The target is a FAS1-like dehydratase domain-containing protein from Pseudomonadota, and the sequence shown may be just one domain of it. Its binding site combines the exposed edge of a β-strand with neighboring helices and loops.

Target sequence: MADKNLISRSLGVTTAEVEKGRLRFFAKAIGETDPVYLDETAARAAGYRSLPVPPTFLLCLESEGRNPQAIVEDVMGFDLGRILHAEQAFEYHRMAFAGDVLTFDTRVADVYEKKGGALQFVVQQTRVTNQDGEHIADLRSSLVQR

Starting 70-residue minibinder: MRLAFRARSKDPTRGNLEVEFDVVFERLPSGSVRLTITPVDADAARSPESLLALGHGIPGVESAFREVWR

The binder's third strand pairs with the target's edge from Gln88 to Tyr92. Its first helix lies near target His85, and its second near target Tyr37, Pro55 and Met95. Every structure and binding outcome described here is a computational prediction rather than a measurement.

Each mutant is compared with the parent, meaning the best design so far. Mutations are always in the binder, and they carry forward only when the mutant becomes the parent.

## Mutant 1: E62M and F65R

Problem: In the binder's second helix, Glu62 hydrogen-bonds to target Thr56, and Phe65 rests against target Pro55, Tyr92 and Met95. What do E62M and F65R do together?

Solution: They are predicted to destabilize the complex. Met62 loses the bond to Thr56, and Arg65 hydrogen-bonds to target Tyr37 but leaves Tyr92 and Met95. A charge probably suits this nonpolar patch poorly, though either mutation could be responsible.

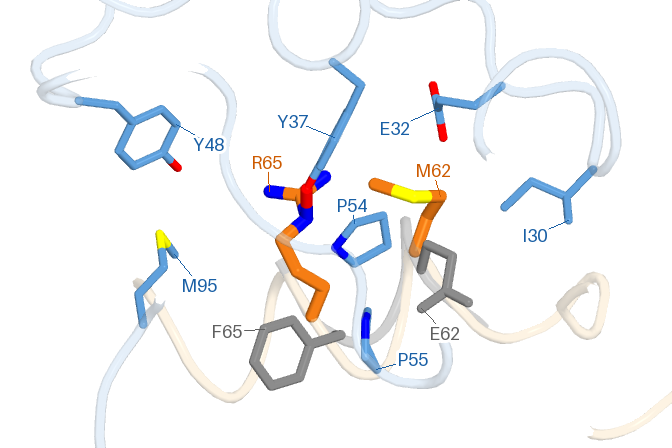
E62M and F65R, with old side chains gray and new ones orange, near target Tyr37, Pro55 and Met95 in blue. Only one of the repeated predictions is pictured each time, with dashes for its possible hydrogen bonds; a bond that most other predictions lack is treated as absent in the text.

## Mutant 2: L51T and R66Y

Problem: Binder Leu51 touches target His85, while binder Arg66 forms a salt bridge with target Asp34. How does the combination of L51T and R66Y fare?

Solution: It is predicted to be harmless, and the parent stays. Thr51 adds a backbone hydrogen bond to His85, and Tyr66 lies against target Tyr37, Tyr48 and Met95. These contacts may offset the missing salt bridge.

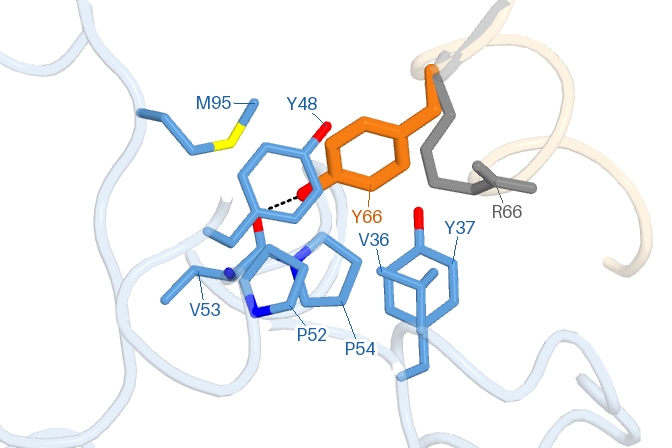
R66Y beside target Tyr37, Tyr48 and Met95.

## Mutant 3: A45F

Problem: Ala45, in the binder's first helix, only grazes target Leu84 and His85. What follows when A45F puts a large ring here?

Solution: Predicted stability is about the same. Phe45 merely brushes Leu84, so the extra bulk apparently finds no pocket to fill.

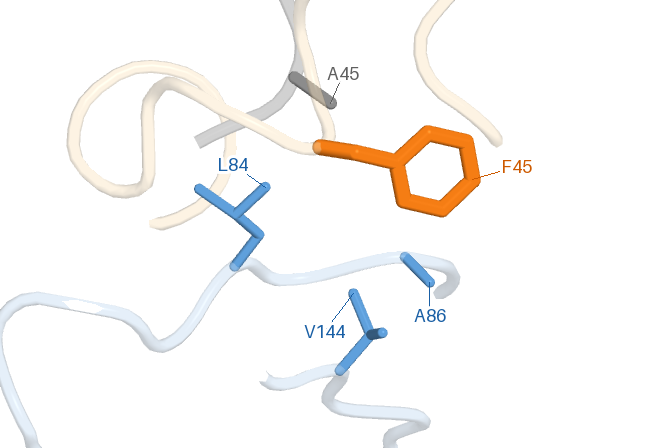
A45F near target Leu84, Ala86 and Val144, with the old binder overlaid on the new pose.

## Mutant 4: L35M

Problem: Leu35, in the binder's pairing strand, meets target Phe90 through both packing and a backbone hydrogen bond. What is the effect of L35M?

Solution: The mutation is predicted to be harmless but brings no gain. Met35 keeps both interactions and also reaches target Pro55. A flexible nonpolar chain of similar size seems an adequate substitute for leucine.

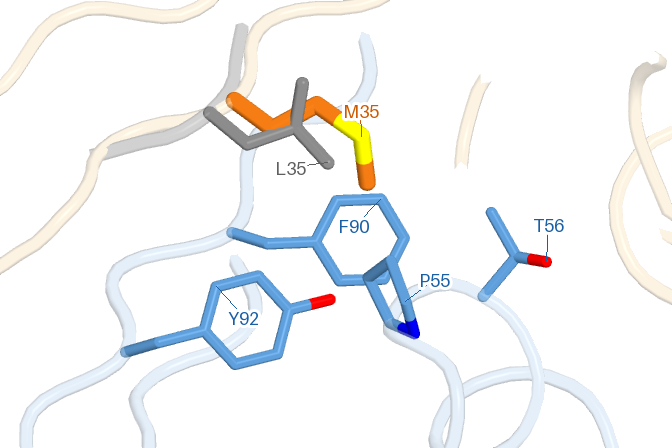
L35M beside target Pro55, Phe90 and Tyr92.

## Mutant 5: A53S and R66L

Problem: Binder Ala53 has no consistent target contact. Binder Arg66 touches target Val36 and Tyr37 as well as pairing with Asp34. What happens with A53S and R66L?

Solution: The pair is predicted to stabilize the complex, and this mutant becomes the parent. Leu66 gives up the salt bridge and nestles against target Val36, Tyr37 and Tyr48, while Ser53 makes no lasting contact. Leucine's fit to this nonpolar surface is a plausible cause, but neither mutation is tested alone.

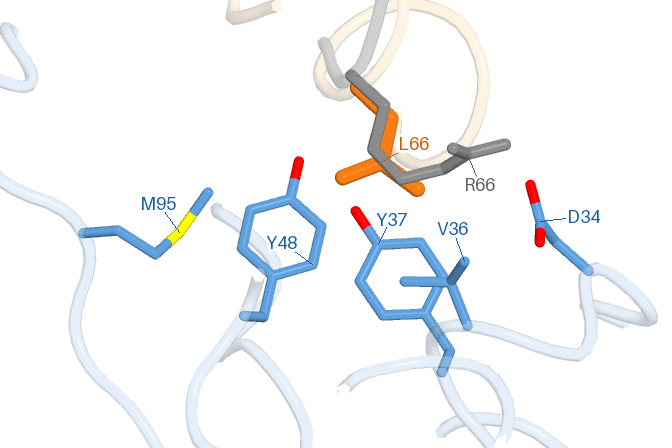
R66L among target Asp34, Val36, Tyr37 and Tyr48.

## Mutant 6: P39I and A42E

Problem: Binder Pro39 skims target His85 and Ala86, and binder Ala42 just reaches target Leu84. Do P39I and A42E make a difference?

Solution: Together they are predicted to be neutral, so neither is kept. Ile39 remains at the fringe, and Glu42 finds no steady partner. Binder Asp43 loses its salt bridge to target Arg146, with no evident net cost.

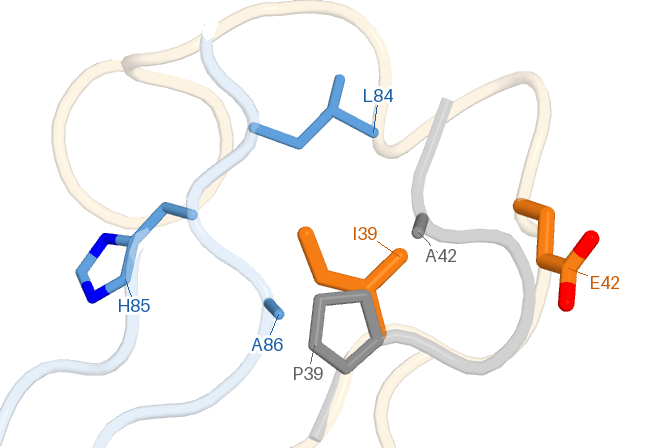
P39I and A42E near target Leu84, His85 and Ala86.

## Mutant 7: I37T

Problem: Binder Ile37 pairs backbone to backbone with target Gln88. I37T keeps a β-branched side chain but makes it smaller and more polar. How does the complex respond?

Solution: The change is predicted to be harmful. Thr37 retains the backbone bond, so the contacts do not explain the result. Isoleucine's larger nonpolar surface may help shield the paired strands or support the binder's fold.

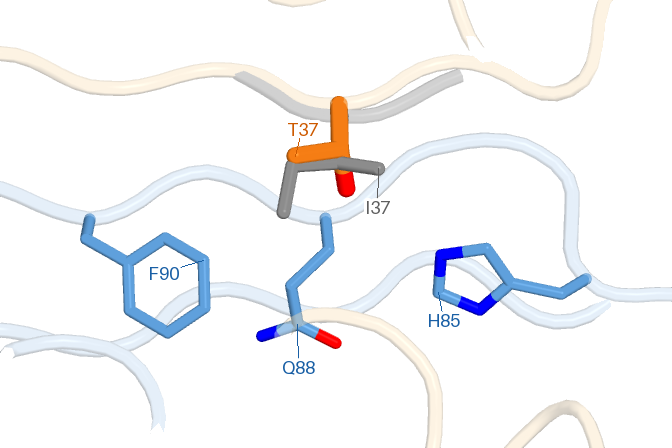
I37T beside target His85, Gln88 and Phe90.

## Mutant 8: R46M

Problem: Arg46, in the binder's first helix, leans on target Leu84. What comes of removing its charge with R46M?

Solution: This is predicted to be harmless, and the parent is retained. Met46 forms a backbone hydrogen bond with target His85 while binder Ala45 loses one, which looks like an even exchange.

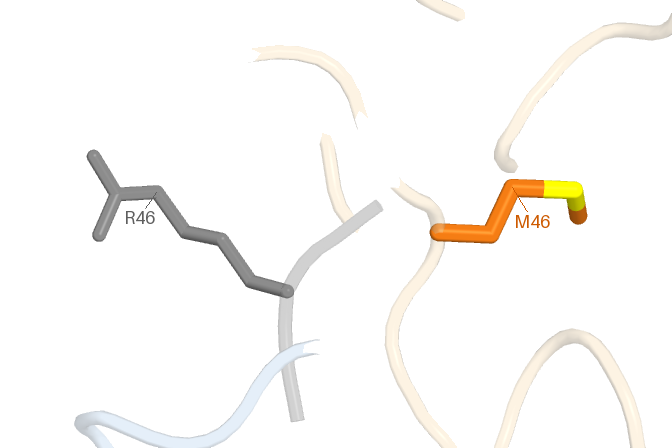
R46M, with the old binder overlaid on the new pose and no target residue near enough to draw.

## Mutant 9: A42E

Problem: Binder Ala42 still makes only glancing contact with target Leu84. What does A42E do when binder Pro39 is left in place?

Solution: Alone, it is predicted to be helpful, and it joins the parent. Glu42 lies against Leu84 and takes over the salt bridge to target Arg146 from binder Asp43. Glutamate probably suits the spot because its carbon chain can pack while its tip reaches the charge. Both contacts are absent alongside P39I, suggesting that they depend on the local backbone shape.

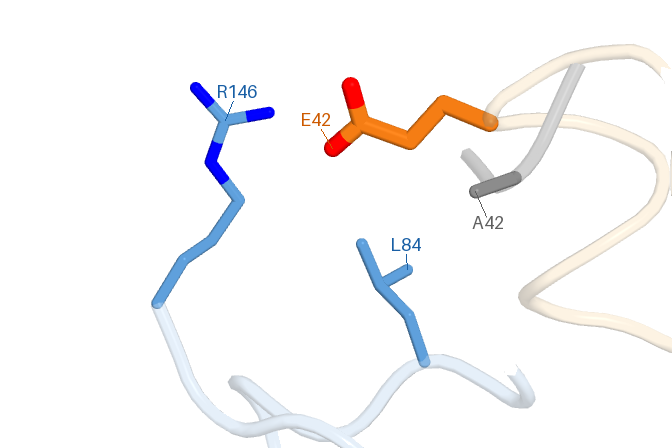
A42E with target Leu84 and Arg146.

## Mutant 10: L35I and F65S

Problem: Binder Leu35 now contacts target Pro55 and Phe90, and binder Phe65 covers target Pro55, Tyr92 and Met95. Where do L35I and F65S lead?

Solution: They are predicted to destabilize the complex. Ile35 keeps its contacts and adds Tyr92, but Ser65 reaches only Pro55. Losing the ring is the likelier cause, although the two effects are not separated.

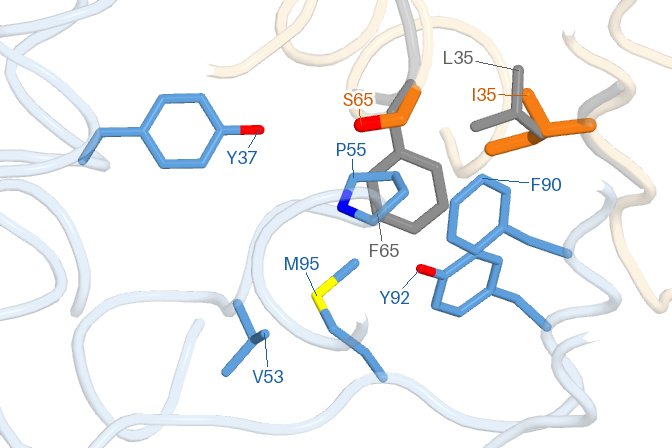
L35I and F65S around target Pro55, Phe90, Tyr92 and Met95.

## Mutant 11: L35W and L52V

Problem: Binder Leu35 sits on target Pro55 and Phe90, and binder Leu52 on target Thr56, Leu59 and Gln88. What if L35W enlarges one while L52V shortens the other?

Solution: This combination is predicted to be harmful. Trp35 adds target Tyr92, but Val52 trades the leucine's partners for target Pro68 and His85. Binder Glu62 also ends up near the like-charged target Glu32. Crowding by tryptophan, lost leucine packing or charge repulsion could each contribute.

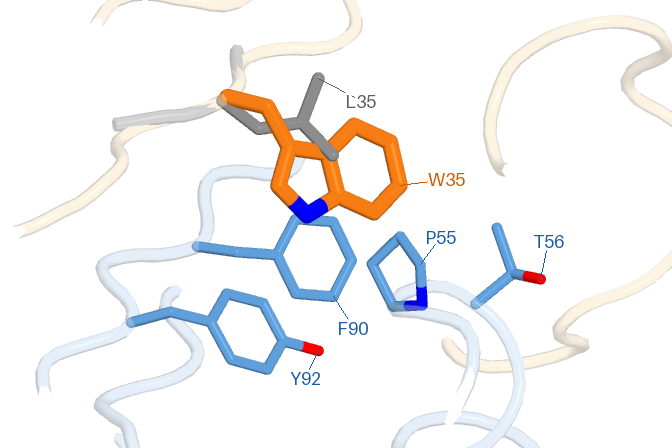
L35W beside target Pro55, Phe90 and Tyr92.

## Mutant 12: F65A

Problem: The ring of binder Phe65 spans target Pro55, Tyr92 and Met95. What does F65A do by itself?

Solution: It is predicted to destabilize the complex. Ala65 touches only Pro55, and binder Leu35 and Leu52 lose some packing too. This single mutation suggests that the ring both covers the patch and helps seat the rest of the binder, consistent with the arginine and serine mutants.

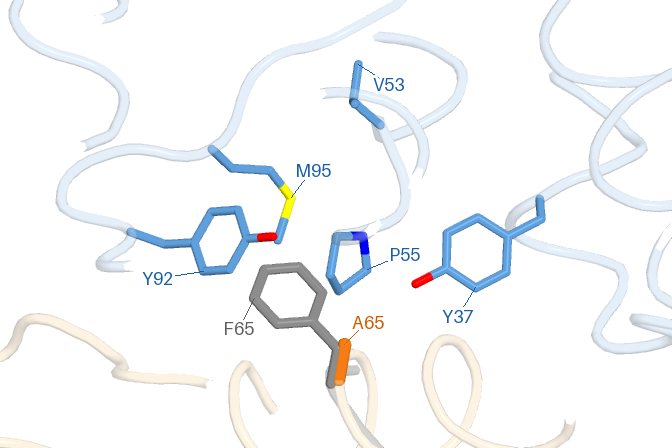
F65A facing target Pro55, Tyr92 and Met95.

## Mutant 13: P48L

Problem: Pro48, in the binder's first helix, rests on target His85. How does P48L compare?

Solution: Leucine is predicted to stabilize the complex and is carried forward. Leu48 still contacts His85, and neighboring binder Glu49 gains a hydrogen bond to that histidine. Proline restricts the backbone and lacks an amide hydrogen, so replacing it may let the helix settle more favorably.

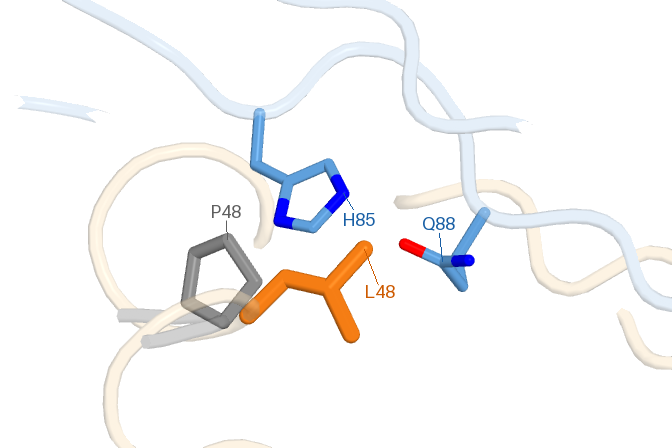
P48L near target His85 and Gln88.

## Mutant 14: G15D and S53T

Problem: Binder Gly15 lies in a loop with no regular target contact, and binder Ser53 now has a backbone hydrogen bond to target Ser63. What results from G15D with S53T?

Solution: The pair is predicted to be very harmful. Thr53 exchanges that bond for packing against target Leu59 and Cys60, and binder Arg34, Leu35 and Glu49 all lose contacts. Asp15 does not engage the target, but its loop may need glycine's flexibility. This mutant alone cannot assign the blame.

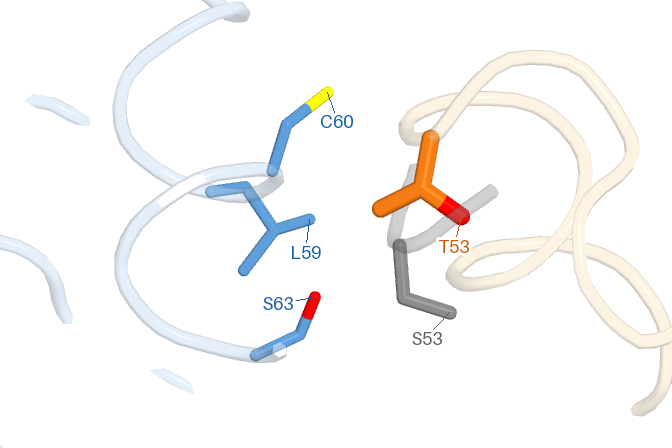
S53T beside target Leu59, Cys60 and Ser63.

## Mutant 15: S53T and E62L

Problem: Binder Ser53 bonds to target Ser63, while binder Glu62 hydrogen-bonds to target Thr56 and touches target Ile30, Tyr37 and Pro54. What about S53T with E62L?

Solution: These mutations are predicted to be harmless, leaving the parent as it is. Thr53 rests against Ser63. Leu62 loses the Thr56 bonds but adds target Phe26, Ala27 and Glu32, so packing may substitute for polar bonding. Tolerance of S53T here points tentatively to G15D, or the combination, as the previous mutant's trouble.

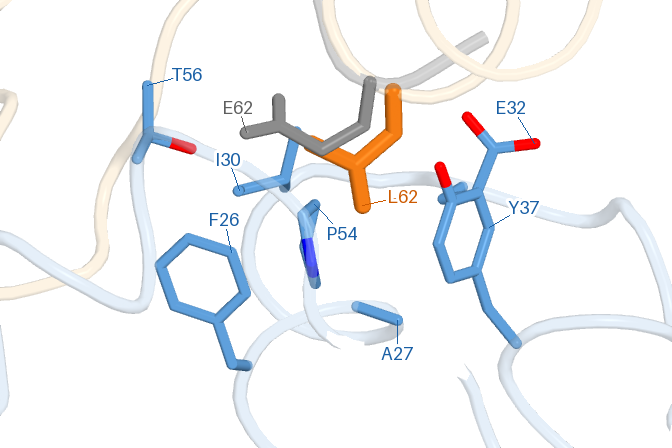
E62L among target Phe26, Ala27, Ile30, Tyr37 and Thr56.

## Mutant 16: R46F and F65Y

Problem: Binder Arg46 touches target Leu84 and hydrogen-bonds to the backbone of target Gly81. Binder Phe65 occupies the target's Pro55, Tyr92 and Met95 patch. How do R46F and F65Y fare?

Solution: They are predicted to destabilize the complex severely, and the binder shifts on the target. Phe46 keeps Leu84, but Tyr65 leaves the patch and only grazes target Ala29. The patch may have no room or partner for a hydroxyl, although R46F could share responsibility.

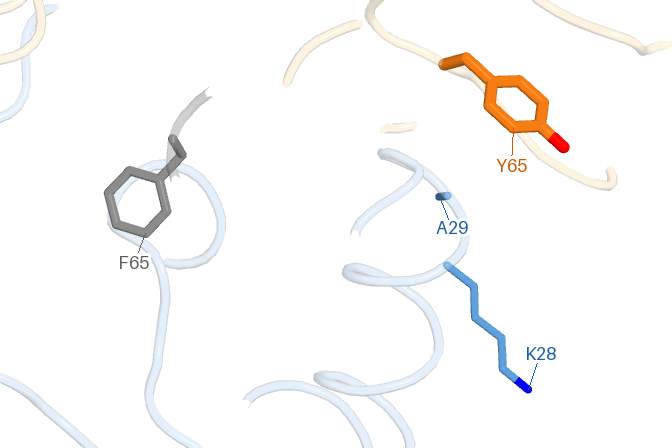
F65Y near target Lys28 and Ala29, with the old binder overlaid on the new pose.

## Mutant 17: F25V and E49Y

Problem: Phe25, in the binder's second strand, has no persistent target contact. Binder Glu49 touches target Gln69 and hydrogen-bonds to target His85. What is the effect of F25V with E49Y?

Solution: The pair is predicted to be helpful, and both enter the parent. Tyr49 loses the side-chain bond to His85 but keeps the backbone one, spreading over target Pro68, Gln69 and His85. Broader packing is a reasonable explanation, though Val25, still off the interface, might act through the binder's fold.

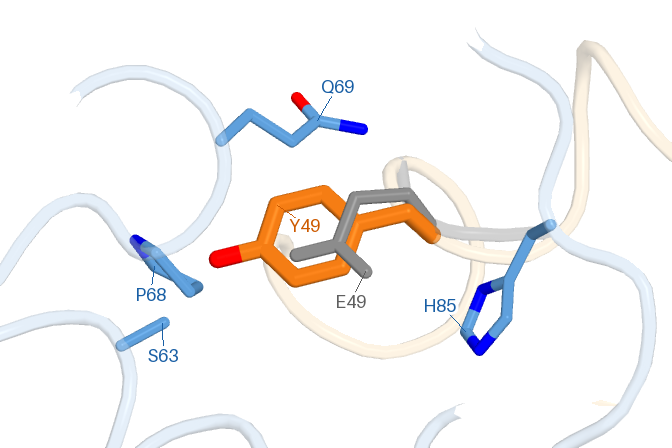
E49Y beside target Pro68, Gln69 and His85.

## Mutant 18: E62S

Problem: Binder Glu62 contacts target Ile30, Glu32, Tyr37, Pro54 and Pro55, and hydrogen-bonds to target Thr56. What happens when E62S shortens it?

Solution: The mutation is predicted to be harmless, and the parent stands. Of those partners, Ser62 retains only Tyr37, through packing and a backbone hydrogen bond. Glutamate's extra interactions may do little more than repay the cost of burying a charge near Glu32.

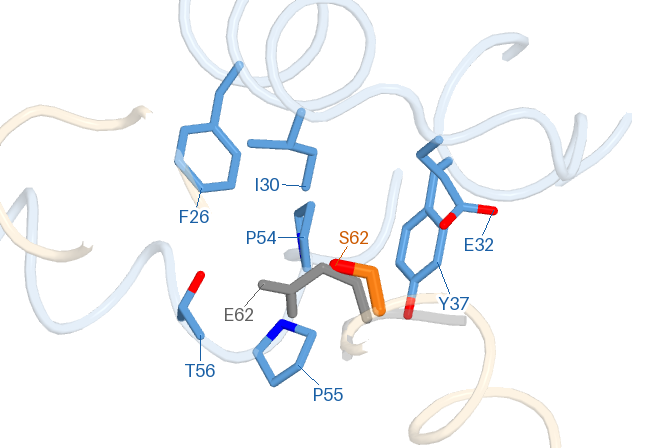
E62S among target Ile30, Glu32, Tyr37 and Thr56.

## What the target wants

The best design overall is mutant 17, which carries F25V, A42E, P48L, E49Y, A53S and R66L. It is predicted to form a far more stable complex than the starting design, and its interface is modelled with confidence.

Final sequence: MRLAFRARSKDPTRGNLEVEFDVVVERLPSGSVRLTITPVDEDAARSLYSLLSLGHGIPGVESAFLEVWR

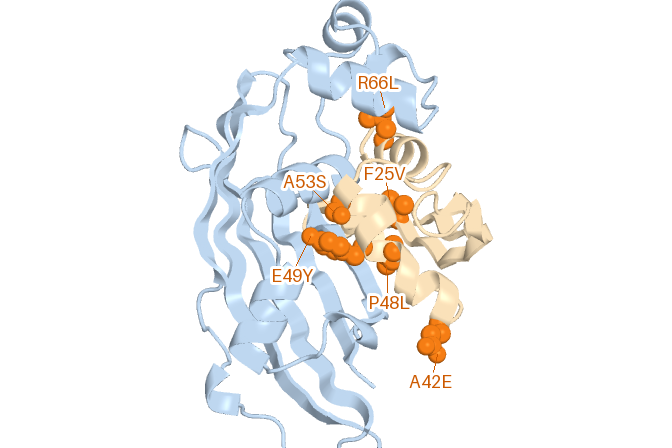
The final complex, with the target pale blue, the binder pale orange and side chains that differ from the start as orange spheres.

The predictions favor a binder strand whose positions 33, 35 and 37 pair with the backbone of target Tyr92, Phe90 and Gln88. Medium-sized nonpolar side chains suit it: leucine or methionine at 35, and isoleucine over threonine at 37.

On the binder's second helix, the clearest preference is for Phe65 against target Pro55, Tyr92 and Met95, since every mutant that replaces it fares worse. Binder Trp69 covers adjoining surface but is untested. Binder Leu66, favored jointly with Ser53, fits against target Val36 and Tyr37. Binder position 62 is more tolerant than its many contacts suggest.

On the binder's first helix, the predictions favor Glu42 reaching target Arg146, and Leu48 beside target His85. Binder Tyr49, favored jointly with Val25, extends the packing to target Pro68, while binder Leu52 lies against target Thr56, Leu59 and Gln88.

The predictions argue most directly against shrinking binder Phe65 or placing threonine at 37. On the less certain evidence of double mutants, they also discourage charged or hydroxyl-bearing residues at 65, L35W combined with L52V, and aspartate in place of the binder's loop residue Gly15.